# Mutating a minibinder against ADP-ribosylation/crystallin J1

Target, ADP-ribosylation/crystallin J1 from the Terrabacteria group: MRLFRPVGQAELDLIAKADYREFPPRLPEQPIFYPVLNEKYAREIAEKWNKKSADSGYAGYVTSFEIDDAYISQFDVQTVGAAYHKEFWIPAEVLAEFNRHIIGKIEVI

Starting binder: SERVERYLKIFYRRADELREKGLIDYEVEEFDLDNEEDVKKLKAVIDDLSEKTKKAFEEYGDFYAGFMRREALALAKLALKEYEEEKKNQ

Predicted complex (target, then binder):
Amino acid sequence: MRLFRPVGQAELDLIAKADYREFPPRLPEQPIFYPVLNEKYAREIAEKWNKKSADSGYAGYVTSFEIDDAYISQFDVQTVGAAYHKEFWIPAEVLAEFNRHIIGKIEVI
Amino acid sequence: SERVERYLKIFYRRADELREKGLIDYEVEEFDLDNEEDVKKLKAVIDDLSEKTKKAFEEYGDFYAGFMRREALALAKLALKEYEEEKKNQ
Repeated sequence: MRLFRPVGQAELDLIAKADYREFPPRLPEQPIFYPVLNEKYAREIAEKWNKKSADSGYAGYVTSFEIDDAYISQFDVQTVGAAYHKEFWIPAEVLAEFNRHIIGKIEVI
Repeated sequence: SERVERYLKIFYRRADELREKGLIDYEVEEFDLDNEEDVKKLKAVIDDLSEKTKKAFEEYGDFYAGFMRREALALAKLALKEYEEEKKNQ
């Protein structure tokens, strides 16, 4: 399954340090990792949130990656708005396992 | 459990922030999930936050309100899901 994640500058730098193979661990106060199912949704977040946020370094990038279908099927798809506002709610504690199921490299698109 | 309590602790902070910003109009009291009435109250807050999040994204394109509500919603739903899984395994 192809998923997307909008990221700020610090997160992108950490992804690059991991040779584009892993997303970095979450901060303790951010216990949920949010990959999204639609490129349009990811671009909306990057433009309307990341680029306007000091925590993101006022920068927004859209990443794209493949995840193992059998692995991701254990999680529920959450539709939080319009039909294309689909995302997963991944507990931070399982992010290391999630990363091991990414197929290939994380791409900046 | 420890994860459920962590999610609820962060959720209470997010709910207070939502109320202070006028994004919800009620106070959220702390839940004891061993109490069936508190589980019903949590489910009612989840339903309200789900509706408000959807409206923020669909009707207004208000990503600020949408994301703040979504953060609280996700914590509440995952706390409830984790609690229910723990009861199933007892």

All structures and effects here come from computing and comparing complexes, not from measurement.

## Leucine 73 to aspartate, alanine 74 to lysine

These two mutations in the binder's third helix are predicted to worsen binding greatly. Originally, both residues rest on target Trp89, and Ala74 also meets Tyr34. The mutant has no reliable pose, perhaps because charges suit this aromatic surface poorly. The starting binder remains the working design.

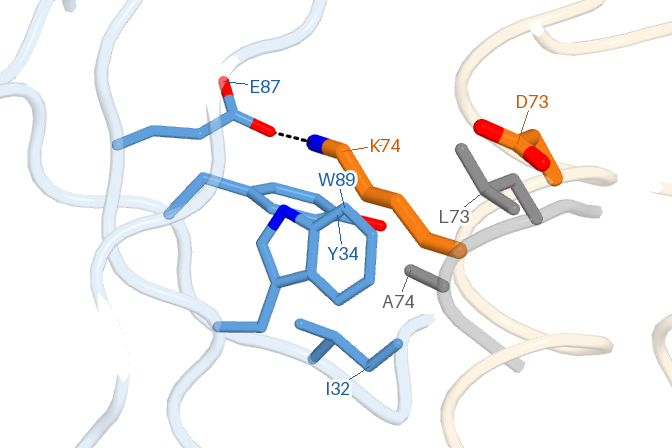
Leucine 73 to aspartate and alanine 74 to lysine near target Tyr34 and Trp89, with old side chains gray, new ones orange and target residues blue. Each close-up shows one of several predicted models, with close polar atoms joined by dashes; a bond that most other predictions lack is treated as absent in the text.

## Arginine 6 to lysine, arginine 70 to tyrosine

Per the model, this pair probably lowers affinity sharply. Lys6, in helix 1, preserves the salt bridge to target Glu93. Tyr70, in helix 3, still touches target Tyr34 and Glu87 but loses Val80 and cannot replace arginine's salt bridge to Glu87, making it the likelier cause.

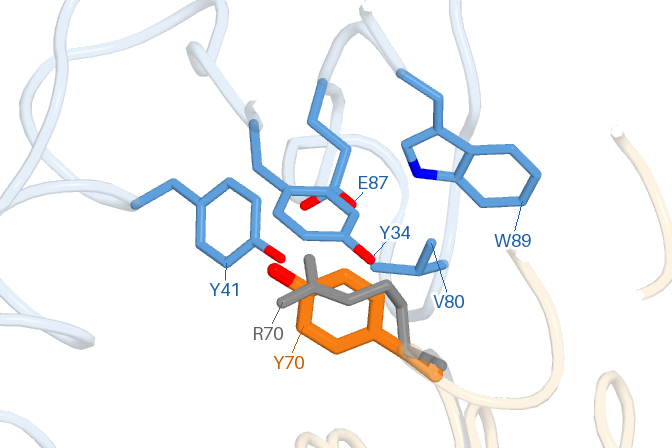
Arginine 70 to tyrosine among target Tyr34, Val80 and Glu87.

## Phenylalanine 67 to alanine, leucine 73 to glutamine, alanine 74 to leucine

This helix 3 mutant is a large predicted regression from the working design, and its placement is uncertain. It removes the ring that covers target Ile45 and Trp49, puts a polar group by Trp89, and adds bulk by Tyr34. Any of these could be responsible.

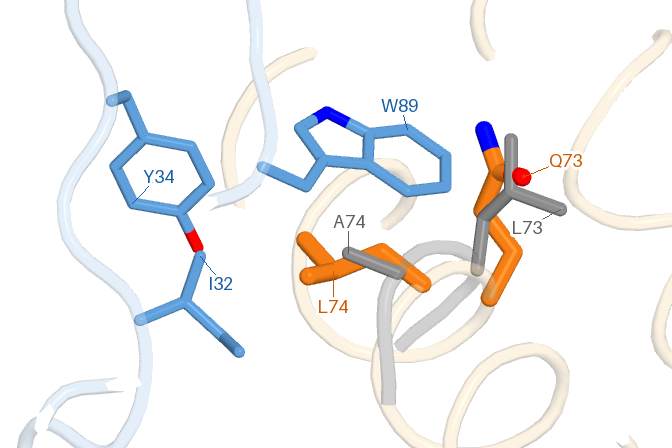
Alanine 74 to leucine and leucine 73 to glutamine near target Tyr34 and Trp89.

## Phenylalanine 63 to glutamine, lysine 81 to leucine

Between this helix 3 mutant and the working design, the predicted advantage goes to the working design. Phe63 lies against target Glu44 and Lys48, whereas glutamine reaches only Lys48. Leu81 gives up a salt bridge to target Asp76. Hydrogen bonds to target Val80 and Gln78 also disappear, and new contacts with Glu29 and Trp49 apparently fail to compensate.

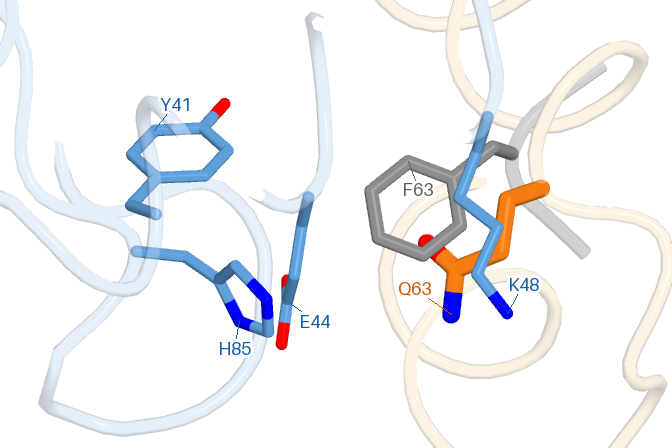
Phenylalanine 63 to glutamine beside target Glu44 and Lys48.

## Tyrosine 7 to isoleucine, phenylalanine 67 to methionine

With these mutations, the binder's computed hold is tighter. Met67 keeps the contacts with target Ile45 and Trp49, while Ile7, in helix 1, lets go of Pro31. Salt bridges from binder Arg6 and Lys81 vanish too, so the contacts do not explain the gain, although flexible methionine may fit more comfortably. This mutant becomes the working design.

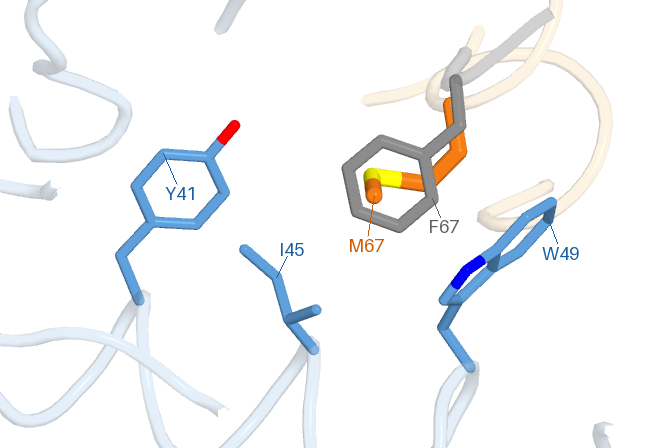
Phenylalanine 67 to methionine beside target Ile45 and Trp49.

## Arginine 3 to histidine, arginine 70 to tyrosine, leucine 73 to proline

Carrying these mutations, the binder is expected to attach far less firmly. His3, in helix 1, trades a salt bridge to target Glu93 for a hydrogen bond. Tyr70 again lacks the bridge to target Glu87. Pro73 leaves target Trp89 and may distort helix 3, since proline has no backbone hydrogen to donate.

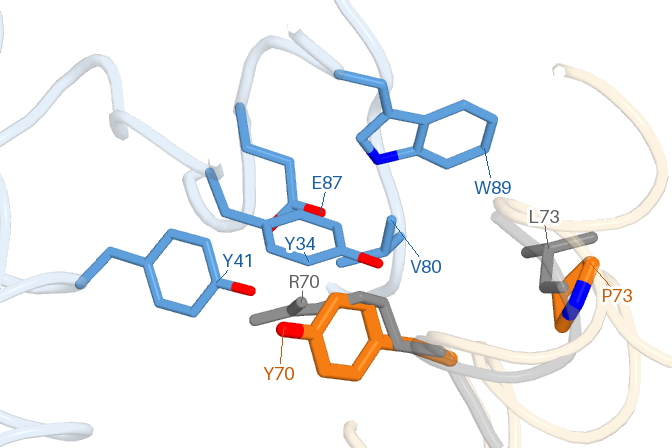
Arginine 70 to tyrosine and leucine 73 to proline near target Glu87 and Trp89.

## Lysine 54 to arginine, glutamate 71 to isoleucine

The predicted consequence of this pair is improved binding. Arg54, in helix 2, retains the backbone hydrogen bond to target Val80 and the contact with Gly81. Ile71, in helix 3, exchanges a hydrogen bond to target Tyr34 for packing on Trp49, and binder Phe63 gains Tyr41. Broader nonpolar contact plausibly helps. Both mutations join the working design.

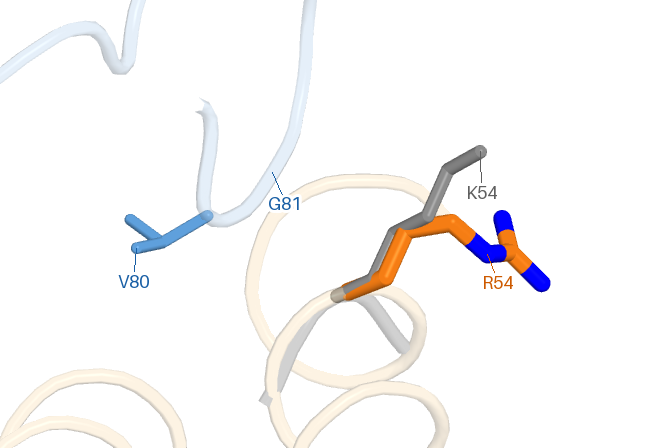
Lysine 54 to arginine beside target Val80 and Gly81.

## Phenylalanine 57 to asparagine, tyrosine 64 to phenylalanine

The model suggests that these mutations reduce affinity substantially. Phe64, in helix 3, stays on target Trp49. In helix 2, Phe57 spans target Val80, Gly81 and His85, but the smaller, polar asparagine reaches only His85. Binder Arg54 also loses its grip on that loop, suggesting that position 57 helps seat the helix.

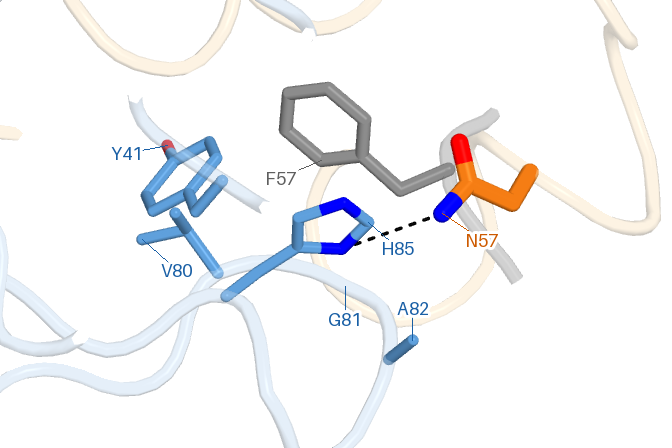
Phenylalanine 57 to asparagine near target Val80, Gly81 and His85.

## Isoleucine 10 to valine, tyrosine 64 to glutamate

Here the prediction is essentially no change from the working design, which stays as it is. Val10, in helix 1, still touches target Glu29 and Pro31, and Glu64 still touches Trp49. Although some contacts elsewhere slip, both positions appear tolerant.

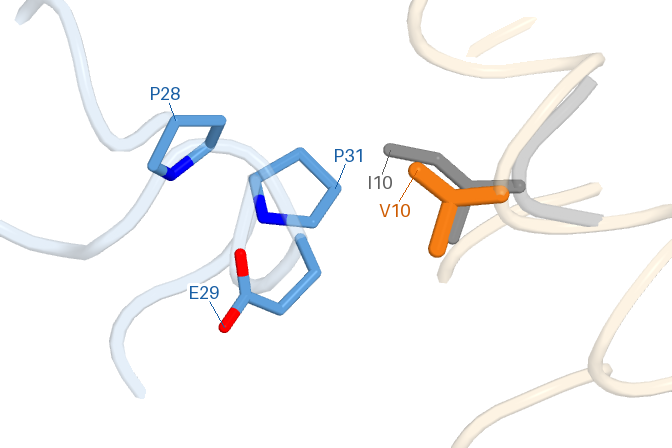
Isoleucine 10 to valine beside target Glu29 and Pro31.

## Arginine 13 to glutamine, arginine 54 to glycine, methionine 67 to leucine

Set against this mutant, the working design has a large predicted advantage. Gln13, in helix 1, loses only a glancing contact with target Glu29, and Leu67 keeps Ile45 and Trp49. Gly54 merely grazes target Val80 and Gly81, without the backbone hydrogen bond. Glycine's flexibility may loosen helix 2, though its effect is not isolated.

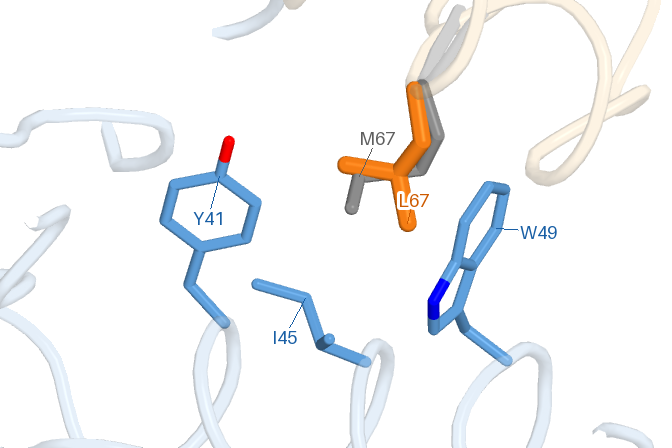
Methionine 67 to leucine beside target Ile45 and Trp49.

## Serine 50 to arginine, phenylalanine 57 to leucine, leucine 75 to isoleucine

Together, these mutations tighten the modelled hold. In helix 2, Arg50 newly brushes target Gln78 and Trp89, and Leu57 preserves the ring's contacts with Val80, Gly81 and His85. In helix 3, Ile75 stays on target Pro31, Met67 shifts from Ile45 to Tyr41, and Leu78 gains Pro91. Small adjustments in fit may add up, and all three mutations enter the working design.

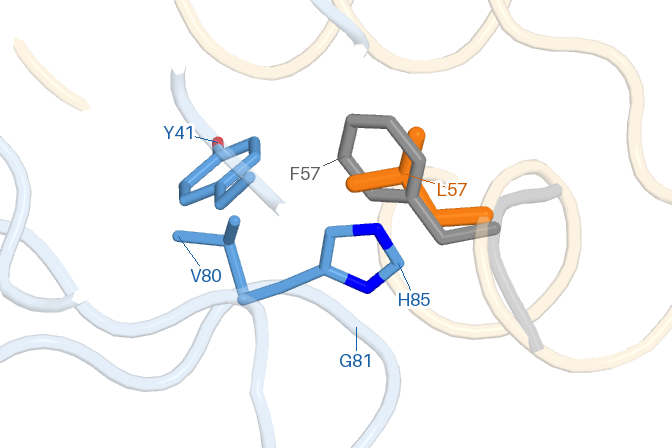
Phenylalanine 57 to leucine among target Val80, Gly81 and His85.

## Leucine 57 to glutamine, methionine 67 to leucine, leucine 78 to tyrosine

This mutant is expected to attach much less firmly. Tyr78 adds contact with target Pro31 and a hydrogen bond to Glu93, while Leu67 swaps Tyr41 for Ile45. Gln57, like asparagine earlier, keeps only target His85, and neighboring binder Glu58 loses Gly81 and Ala82. Releasing that loop probably outweighs the additions.

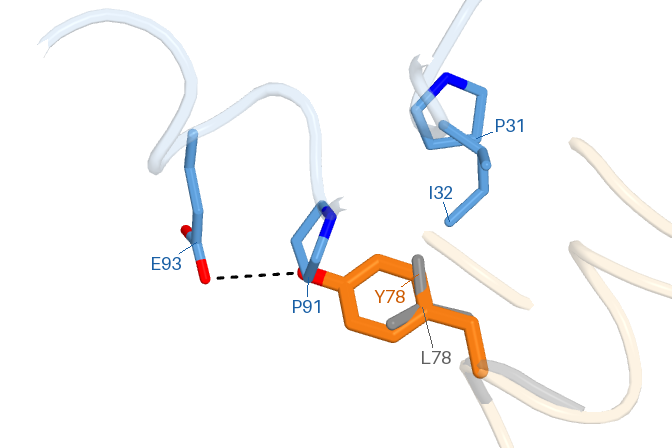
Leucine 78 to tyrosine near target Pro31, Ile32, Pro91 and Glu93.

## Glutamate 58 to tyrosine, phenylalanine 63 to lysine, alanine 74 to valine

Predicted binding worsens greatly with this trio, and no dependable pose emerges. Lysine replaces a ring that packs against target Tyr41, Glu44, Ile45 and Lys48, while tyrosine adds bulk by Gly81 and Ala82. Valine may crowd target Tyr34 and Trp89. Every mutant enlarging binder Ala74 has lacked a reliable pose, though each carries other mutations.

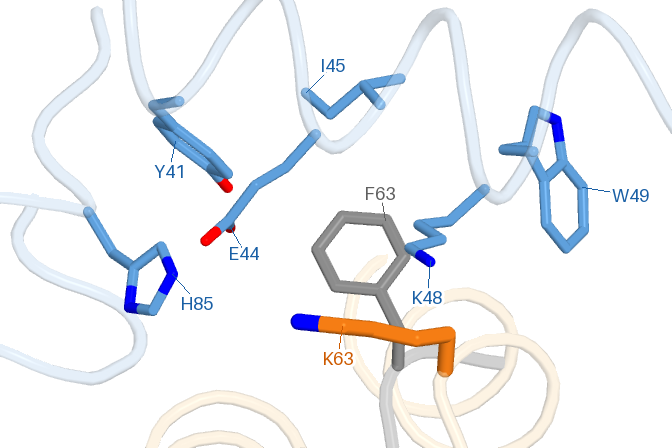
Phenylalanine 63 to lysine near target Tyr41, Glu44, Ile45 and Lys48.

## Arginine 54 to alanine, phenylalanine 63 to tyrosine

According to the model, this pair probably lowers affinity steeply. Ala54 keeps the backbone hydrogen bond to target Val80 but loses Gly81. Tyr63 gains a hydrogen bond to target Glu44 but loses Tyr41. Binder Leu57, Met67 and Arg70 also shed contacts, suggesting that hydrogen bonds cannot make up for the lost packing.

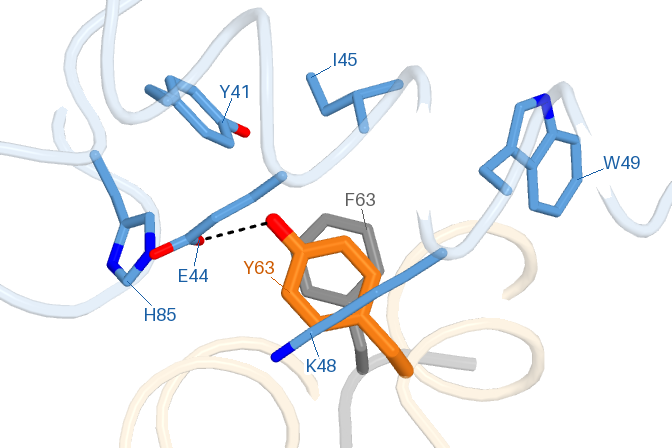
Phenylalanine 63 to tyrosine near target Tyr41, Glu44 and Ile45.

## Arginine 50 to glycine, leucine 57 to alanine, glutamate 58 to tyrosine

This helix 2 mutant falls far behind the working design in predicted binding. Gly50 and Ala57 make no lasting target contact. Tyr58 takes over target Val80, Gly81 and His85, yet binder Arg54 loses its hold on the loop. Covering the same residues from a neighboring position seems insufficient.

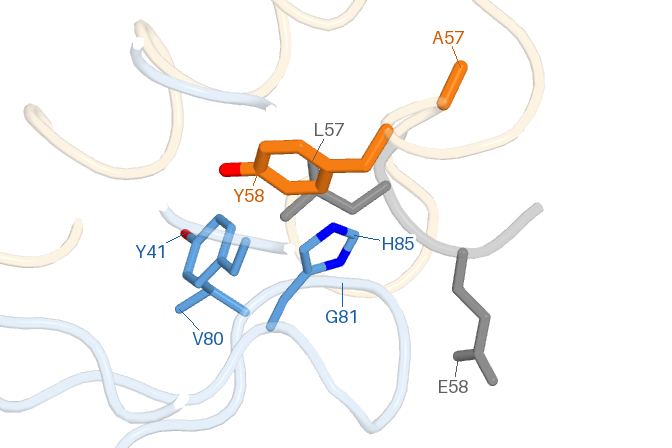
Glutamate 58 to tyrosine and leucine 57 to alanine near target Val80, Gly81 and His85, with the old binder laid onto the new pose.

## Arginine 3 to histidine, lysine 77 to isoleucine

This mutant and the working design roughly tie in predicted binding, so neither mutation is kept. His3 loses the salt bridge to target Glu93, while Ile77, in helix 3, rests on Trp89 as lysine does. Unless the effects cancel, neither charge is essential.

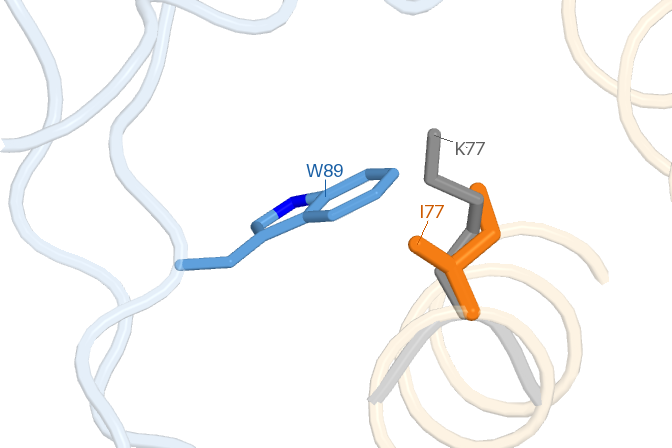
Lysine 77 to isoleucine beside target Trp89.

## What the predictions favor

The best design is the last working design, carrying Ile7, Arg50, Arg54, Leu57, Met67, Ile71 and Ile75. It has a confidently modelled interface and far better predicted binding than the starting binder.

Final binder: SERVERILKIFYRRADELREKGLIDYEVEEFDLDNEEDVKKLKAVIDDLREKTRKALEEYGDFYAGMMRRIALAIAKLALKEYEEEKKNQ

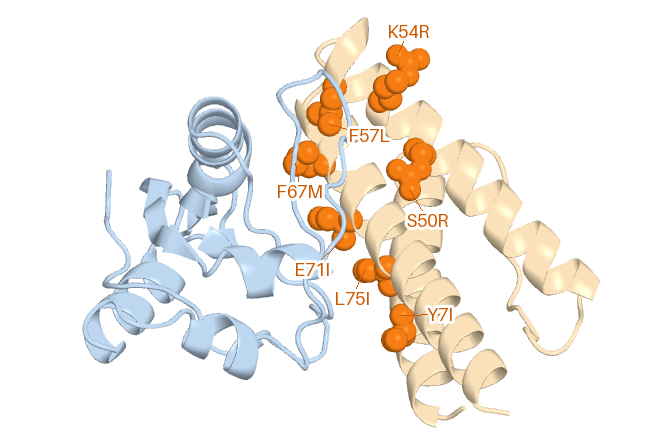
The final complex, with the target pale blue, the binder pale orange and side chains that differ from the start as orange spheres.

Because mutations arrive in groups, preferences at single positions are inferences. On helix 2, the predictions favor a sizable hydrophobic residue at 57 and a long side chain at 54, holding the target loop around Val80 and Gly81. On helix 3, they favor Phe63, Met67 and Ile71 against the target surface running from Tyr41 to Trp49. Arg70 supplies a charged partner for target Glu87, while Leu73 and the small Ala74 suit target Trp89.

Binder positions 3, 10, 64 and 77 appear more forgiving. The predictions argue against polar or tiny residues at 57, shortening 54, replacing Phe63 or Arg70, polar residues or proline at 73, and anything larger than alanine at 74.